# Mutations at the interface of a minibinder with BadG

## The covered surface

The binder covers a patch of the bacterial benzoyl-CoA reductase subunit BadG where strands bearing phenylalanine and methionine adjoin loops and helices with a mix of nonpolar, polar and charged residues. All structures and binding outcomes described here come from computation, and none has been measured.

Target sequence: MEYKIGIDLGSTAIKTVIVKDTELLWKKVVPTAPGQEALALKLIDDGLTDLAIKKKDIGGISVTGYGKNLITQAHTVIDEVSANAWGVYLLSDKKARTVINIGGQDIKIIRISEDGKLSDFKMNDKCAAGTGRFFEMAGRILDTPIYDFATLADNADASINLNSTCAVFAESEIVSLLAKGTKKENIIRGLHESIARRIAGMLGNQEIEDDLYLDGGAANNGGLASAIEDEIFRAVNVLSYPQFTVAYGAACFLM

Starting minibinder, 92 residues: DIEELEDELDPEELLIYLALREMGDDEEEAIKIARSILESDDFEVFASEFLELVDYYKVAKEIGNEELVEYAKERYEDFVEEIEEDVEEEEQ

Structure prediction before any mutation:
């Protein structure tokens, strides 16, 4: 059996994985920087070295993400949404039918057919509310690392009803709440609840009877997953490495 | 003129030009917009957003979701309008 490599060339980060069959053996994320092909090739070399794998044992390199056409050594190029669907389908033991992806720039609802193929998807509007960029902005204004958001939201003593769904207006709303002395715990819980309502609206949904999956870097915020569960009264599953599911799907697409 | 662009543009910039042509812009307009994206202070942001949008348009067509195709076209038109406004500001 040959090793396969998946590369997700994202706007803010490059994710690389190495698999054998469907087993994830190696993963690494680095910030996106100029010279993306050279950086991707170095990531591959690092993984081969760490795993003591010879270059001749590589069965294929599959790339996805916005920069996917920049890698001249790629054997396969796949769109990000199809790679996302396939990756979550496999990692969920083929149970996933709906994925909520919270990326750096958008939120997507991805529908997966019974055989793991992309069947449909929806995107949020042009406002960046609820994306990774939105959470980075909120963290900066609240002077709070995003990894603390879940704990702080759990300590909230009130729900704040944030009216803005656009990232630009949400920023000024957060600043105004802080100026009035509103506790940041309450603001953070309000942010999670507001985003959960947006996602529930995107789900649109009463015909979704399958388990829901959440991925993308923002999926590491358990407070957001909990808020979504509370809003829709459904379990939301987060796989072990939610920021690598797309690269994993790309790697396994060659099978 | 396309061969001249291939010689002058790095791979990311050429990808933007080709994506503009695929979305229906004529050759001359696509060249102007691609150069404007190249010259923008926010090049990396514009390039990533634009290339993802074109990719979503293609996927929407492949799966036959006409509503999503129309949504992607509207987003594309808004994006092109934004770039054209930036070009006008830089030329003045």
């Amino acid at each position: 059996m040959e090793y396969k490599i998946g590369i997700d060339l994202g706007s803010t980060a490059i994710k690389t994985v190495i698999v054998k069959d469907t087993e994830l053996l190696w993963k690494k994320v680095v910030p996106t920087a100029p010279g993306q092909e050279a950086l991707a090739l170095k990531l591959i070399d690092d993984g081969l070295t760490d795993l003591a794998i010879k270059k001749k044992d590589i069965g294929g390199i599959s790339v996805t993400g916005y920069g996917k056409n920049l890698i001249t050594q790629a054997h396969t190029v796949i769109d990000e949404v199809s790679a996302n669907a396939w990756g979550v389908y496999l990692l969920s033991d083929k149970k996933a039918r709906t994925v909520i992806n919270i990326g750096g720039q958008d939120i997507k609802i991805i529908r997966i057919s019974e055989d793991g193929k992309l069947s449909d998807f929806k995107m949020n509007d042009k406002c960046a509310a609820g994306t990774g960029r939105f959470f980075e902005m909120a963290g900066r204004i609240l002077d709070t690392p995003i990894y603390d958001f879940a704990t702080l939201a759990d300590n909230a003593d009130a729900s704040i009803n944030l009216n803005s769904t656009c990232a630009v207006f949400a920023e000024s709303e957060i600043v105004s709440l802080l100026a009035k002395g509103t506790k940041k715990e309450n603001i953070i819980r309000g942010l999670h609840e507001s985003i959960a309502r947006r996602i529930a609206g995107m789900l649109g949904n009463q015909e979704i009877e399958d388990d829901l999956y959440l991925d993308g870097g923002a999926a590491n915020n358990g407070g957001l997953a909990s808020a979504i569960e509370d809003e829709i009264f459904r379990a939301v599953n987060v796989l072990s490495y939610p920021q690598f599911t797309v690269a994993y799907g790309a790697a396994c697409f060659l099978m | 003129d396309i061969e001249e662009l291939e010689d002058e543009l790095d791979p990311e910039e050429l990808l933007i030009y080709l994506a503009l042509r695929e979305m229906g812009d004529d050759e001359e307009e696509a060249i102007k917009i691609a150069r404007s994206i190249l010259e923008s202070d926010d090049f990396e942001v514009f390039a990533s957003e634009f290339l993802e949008l074109v990719d979503y348009y293609k996927v929407a067509k492949e799966i036959g979701n006409e509503e999503l195709v129309e949504y992607a076209k509207e987003r594309y038109e808004d994006f092109v309008e934004e770039i054209e406004e930036d070009v006008e500001e830089e030329e003045q």

Binder helix 4 places S48, L51 and E52 against target Y66, pairs D55 with target K68, and sets Y56, V59 and I63 around target F121. Binder helix 2 meets target N69 and L70, while helix 5 runs along the target from F121 to K126. Each round mutates the incumbent, the best design so far, and is compared with it.

## Helix 4 and its flanking contacts

In round 1, L15K + S48H is disfavored by the calculation. In the incumbent, L15 rests on target N69 and L70, and S48 on target S11 and Y66. The variant cannot be placed reliably, so a new charge at 15 and a bulky ring at 48 both remain possible causes.

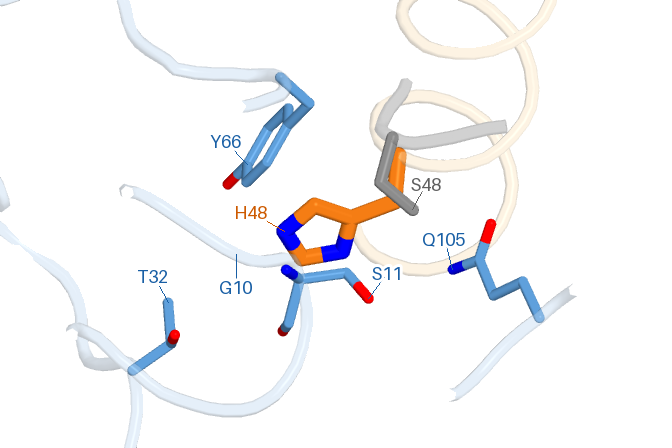
S48H overlaid on the earlier pose near target G10, S11, T32, Y66 and Q105, with the old side chain gray, the new one orange and target residues blue. Each close-up shows one of several predicted models, with close polar atoms joined by dashes; the text counts only contacts that most of the models share.

Round 2, V45Q + Y56V, leaves predicted binding about level and is not kept. Y56 contacts target V81, K108, F121 and M123 and hydrogen-bonds to D106 and K108, whereas valine retains only F121 and M123. Binder Q45 merely grazes target Q105 and R133. The contacts do not explain why the loss costs so little.

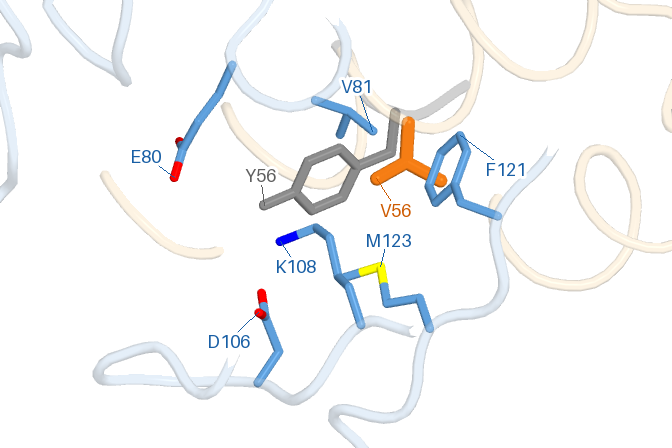
Y56V among target E80, V81, D106, K108, F121 and M123.

In round 3, E44F is predicted to improve binding and enters the incumbent. The glutamate hardly reaches target P34, while phenylalanine lies against the target loop of T32, A33 and P34. The ring probably buries nonpolar surface that a carboxylate covers poorly.

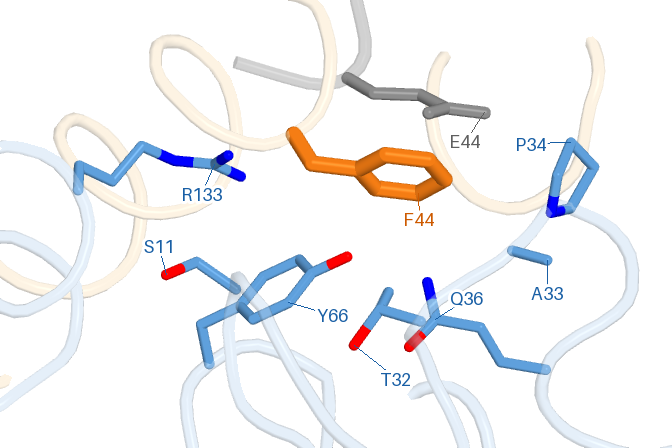
E44F beside target T32, A33 and P34.

With L51P in round 4, predicted affinity falls sharply. Leucine leans on target Y66, and the variant has no dependable bound arrangement. Proline lacks the amide hydrogen that a helix uses, so it likely distorts helix 4 as well as removing that contact.

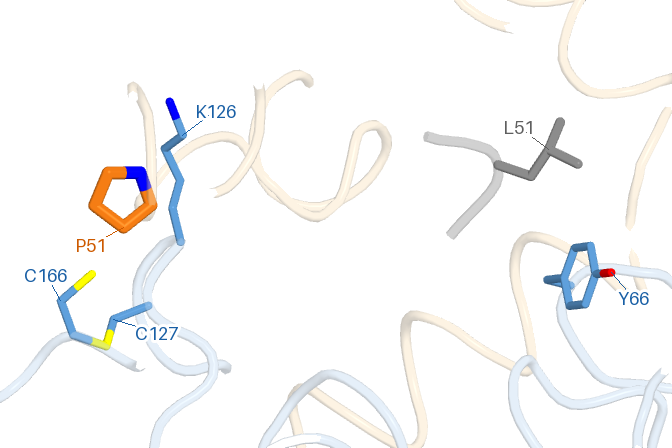
L51P overlaid on the earlier pose near target Y66, K126, C127 and C166.

Round 5, A47G + E52D, performs much like the incumbent in silico and is set aside. Glycine gives up a marginal contact with target Y66. Aspartate also leaves that ring but stays near target E80 and D106, so any repulsion between the acids presumably persists.

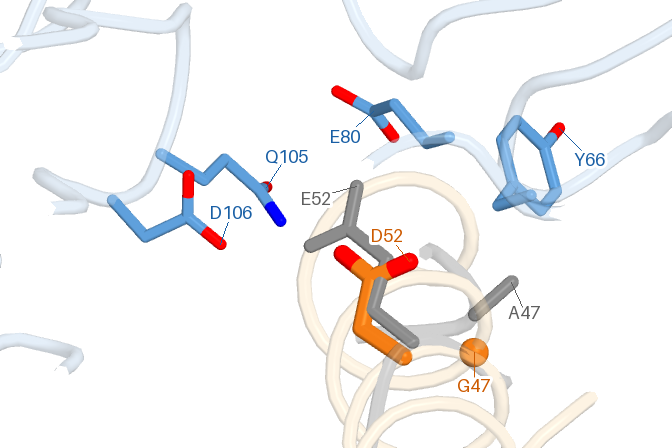
A47G + E52D with target Y66, E80, Q105 and D106.

In round 6, I63Y + R75Q is far inferior by the score. I63 touches target L118, D120 and F121, of which tyrosine keeps only L118. On helix 5, glutamine loses the arginine's hydrogen bond to the target N124 backbone. Either loss could account for the decline.

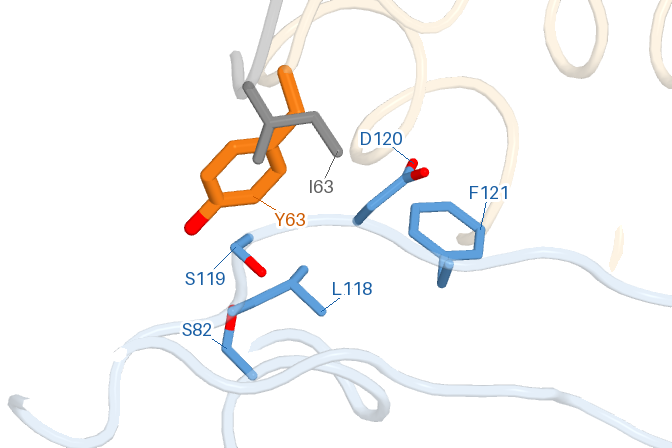
I63Y near target L118, S119, D120 and F121.

A47V, in round 7, underperforms in silico. Alanine only brushes target Y66, while valine sits against it, so contacts alone do not explain the result. A β-branched side chain may fit awkwardly here, and it suits a helix less well.

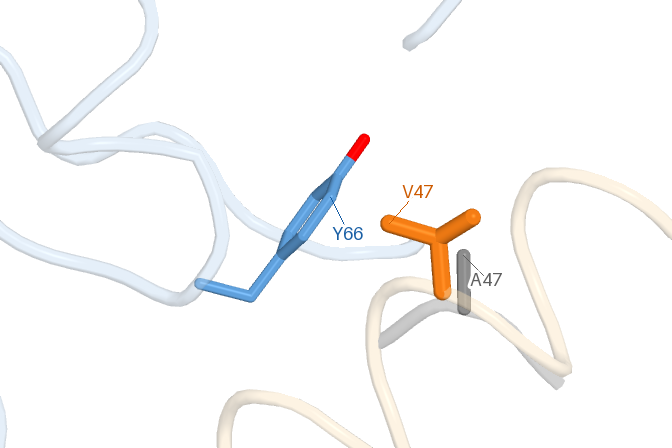
A47V beside target Y66.

In round 8, D55F is strongly disfavored by the calculation. Phenylalanine cannot form the aspartate's salt bridge with target K68, and no reliable complex emerges. Both the lost charge pairing and a large ring in polar surroundings may contribute.

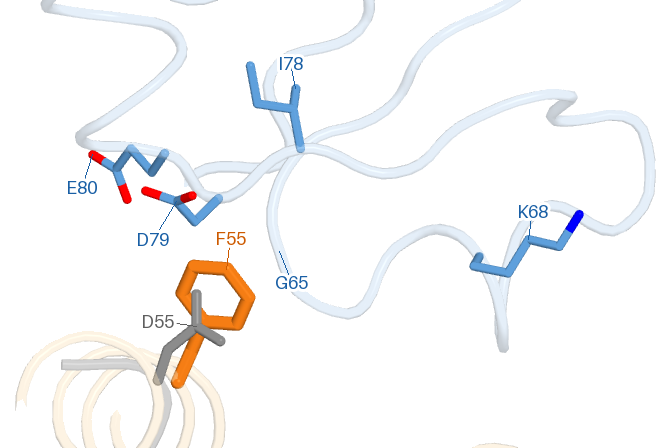
D55F near target K68, I78, D79 and E80.

## The acidic patch, the M123 strand and the Y66 loop

In round 9, E52S + Y71Q outperforms the incumbent in silico, and both mutations are carried forward. Serine keeps only a faint contact with target Y66 but removes a negative charge from beside target E80 and D106. On helix 5, Q71 still touches target M123 and hydrogen-bonds to its backbone, replacing the tyrosine's bonds to the N124 and D125 backbone. Binder L68 also gains contact with M123. Relief of repulsion would fit the unchanged result with aspartate in round 5, although neither mutation is tested alone.

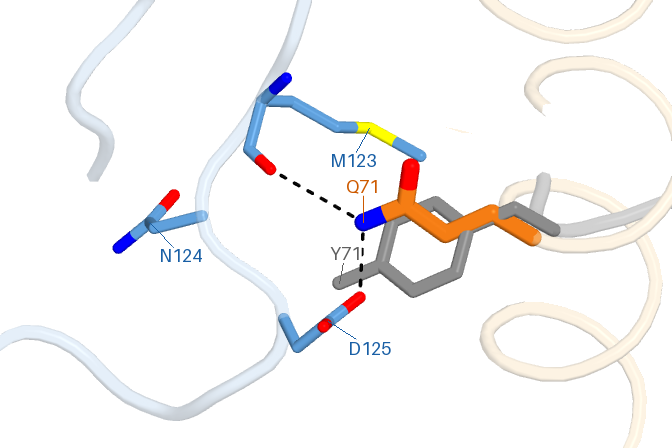
Y71Q alongside target M123, N124 and D125.

Round 10, E12A + S48I, is predicted to impair binding. Alanine loses the helix 2 contact that E12 makes with target L70. Isoleucine still meets target S11 and Y66 but cannot replace the serine's hydrogen bond to Q105. Binder F44 also loses target A33, and binder V45 loses target Q105, suggesting a local shift of helix 4.

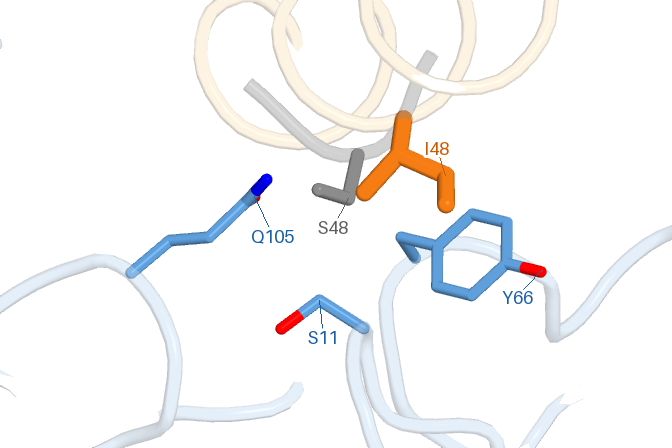
S48I with target S11, Y66 and Q105.

## Helix 2 at N69 and L70

With L15V + S52N in round 11, predicted affinity rises, and the pair joins the incumbent. Valine covers target N69 and L70 as leucine does. Asparagine lightly touches target E80 and D106 as well as Y66, while binder S48 loses target S11. A neutral amide may suit the acidic patch, but these small changes do not clearly explain the gain or assign it to either mutation.

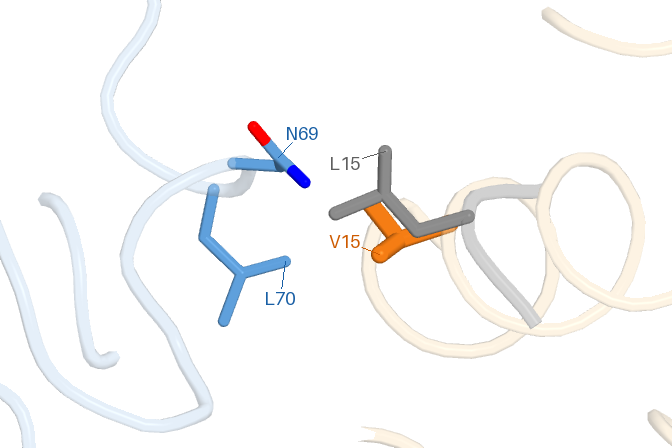
L15V beside target N69 and L70.

Round 12, P11R, is about equal by the score and is not retained. Proline scarcely reaches target L70, whereas arginine contacts L70 and T72 and hydrogen-bonds to the N69 backbone. The cost of ordering a long, flexible side chain may offset these additions.

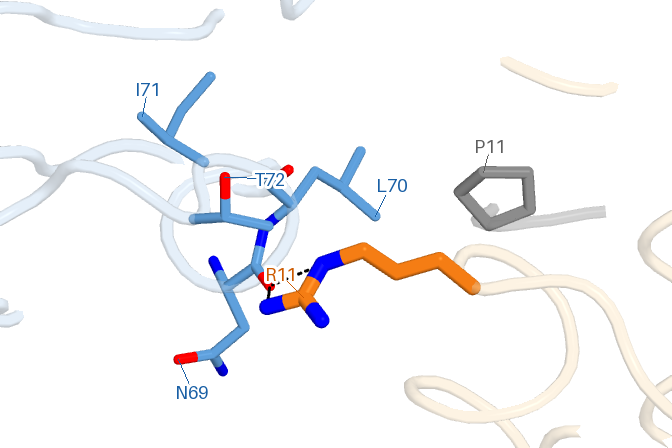
P11R near target N69, L70, I71 and T72.

## The L118–F121 segment and the polar contacts of helix 4

In round 13, S48I + I63L underperforms by a wide margin in silico. Leucine keeps the isoleucine's contacts with target L118, D120 and F121 and adds S119. Hydrogen bonds to target Q105 disappear from both position 48 and the binder V45 backbone. Binder V15 also loses target L70, and F44 loses target A33. The resemblance to round 10 casts suspicion on S48I without isolating it.

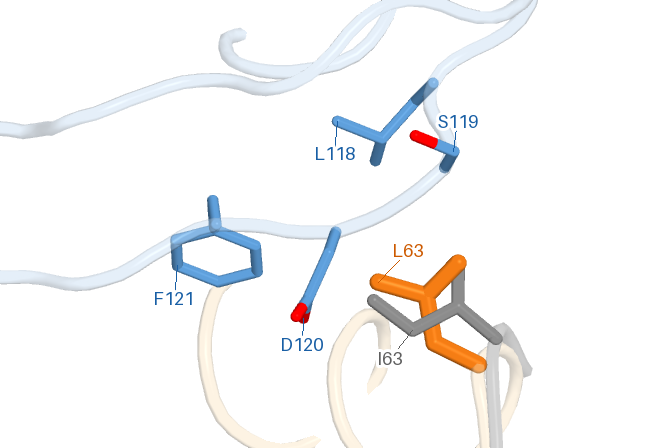
I63L against target L118, S119, D120 and F121.

Round 14, D55E + I63L, is neither favored nor disfavored by the calculation, so the incumbent stands. Glutamate preserves the salt bridge with target K68 and adds a hydrogen bond to the E80 backbone, but it brings its charge close to target D79 and E80. Binder L63 again adds target S119. Its apparent tolerance here points further toward S48I as the liability in round 13.

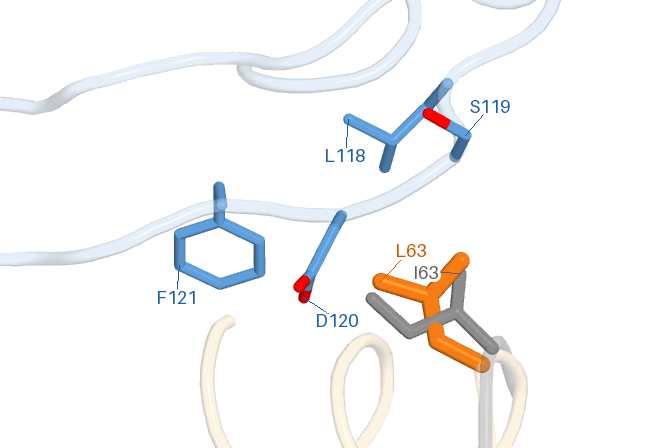
I63L with the target segment from L118 to F121.

In round 15, S48I + A72L is inferior by the score. On helix 5, leucine makes fuller contact with target M123 than alanine does, and gains elsewhere include a salt bridge from binder R75 to target D106. However, both hydrogen bonds to target Q105 vanish again, and binder Y56 switches its hydrogen bond from target D106 to E80. Disruption at Q105 is a plausible common cause in all three S48I variants.

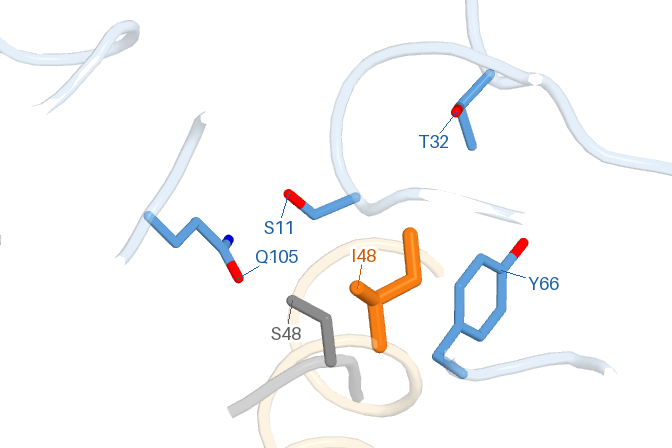
S48I near target S11, T32, Y66 and Q105.

With P11R + I63L in round 16, predicted affinity holds roughly steady, and neither mutation is kept. Arginine now forms a salt bridge with target E37 while touching L70 and T72. Leucine adds target S119, and binder E12 gains a hydrogen bond to target Q36. As in round 12, extra contacts bring no evident benefit.

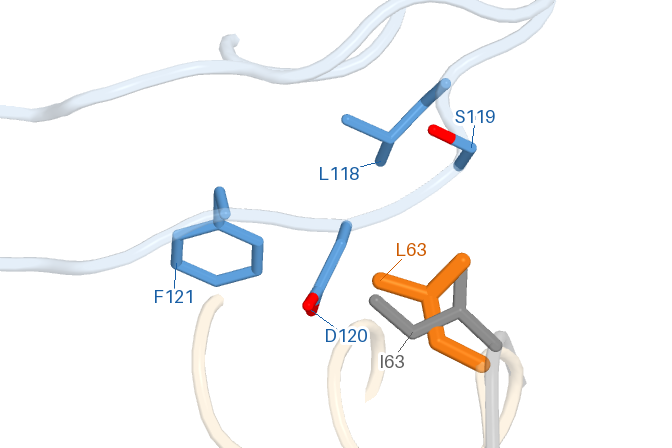
I63L next to target L118, S119, D120 and F121.

Round 17, D55N + L68M, is predicted to impair binding severely. The binder adopts a different pose, in which N55 has no salt bridge with target K68 and only skims F121. On helix 5, methionine lies along target L118 to F121, whereas leucine contacts F121 and M123. Because asparagine is close to aspartate in size, the result suggests that charge matters at 55, though L68M may share responsibility.

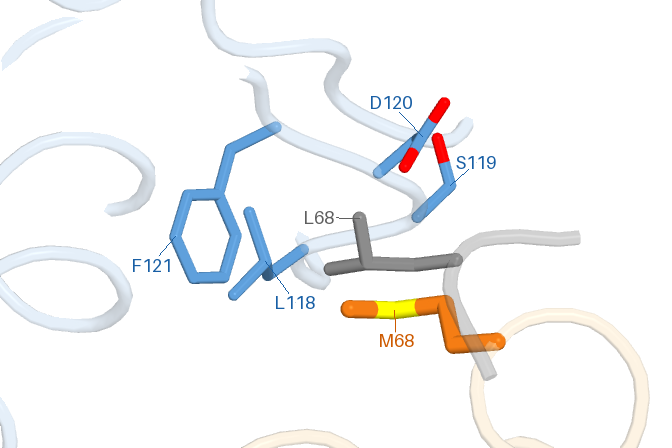
L68M near target L118, S119, D120 and F121, with the old binder overlaid on the new pose.

## The interface as a whole

The best design is the incumbent from round 11. It carries L15V + E44F + E52N + Y71Q relative to the start, is far superior to it by the score, and has a confidently predicted interface.

Final sequence: DIEELEDELDPEELVIYLALREMGDDEEEAIKIARSILESDDFFVFASEFLNLVDYYKVAKEIGNEELVEQAKERYEDFVEEIEEDVEEEEQ

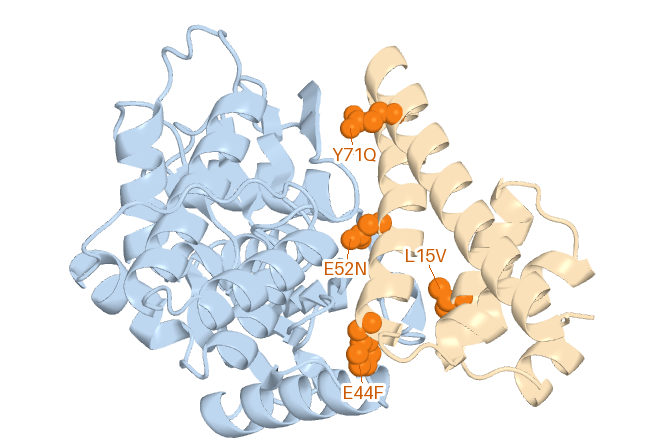
The final complex, with the target pale blue, the binder pale orange and side chains that differ from the start as orange spheres.

The predictions favor a binder anchored by an unbroken helix 4. It carries an aromatic ring at 44 for target T32 to P34, a small hydrogen-bonding residue at 48 for target Q105, and leucine at 51 for target Y66. An acid at 55 pairs with target K68, and either aspartate or glutamate appears to serve. Neutral polar residues at 52, near target E80 and D106, and glutamine at 71, on the target M123 backbone, are also favored, although that evidence comes from paired mutations.

Aliphatic side chains at binder 59, 63 and 68 cover target F121 and its neighbors, and another at 15 covers target N69 and L70. Binder Y56 makes broad contact, yet valine is tolerated there alongside V45Q. The predictions argue against proline at 51, valine at 47 and phenylalanine at 55 and, less directly, against bulk at 48, an uncharged amide at 55 and I63Y + R75Q. Added contacts alone, such as those of arginine at 11, do not ensure a rise in predicted affinity.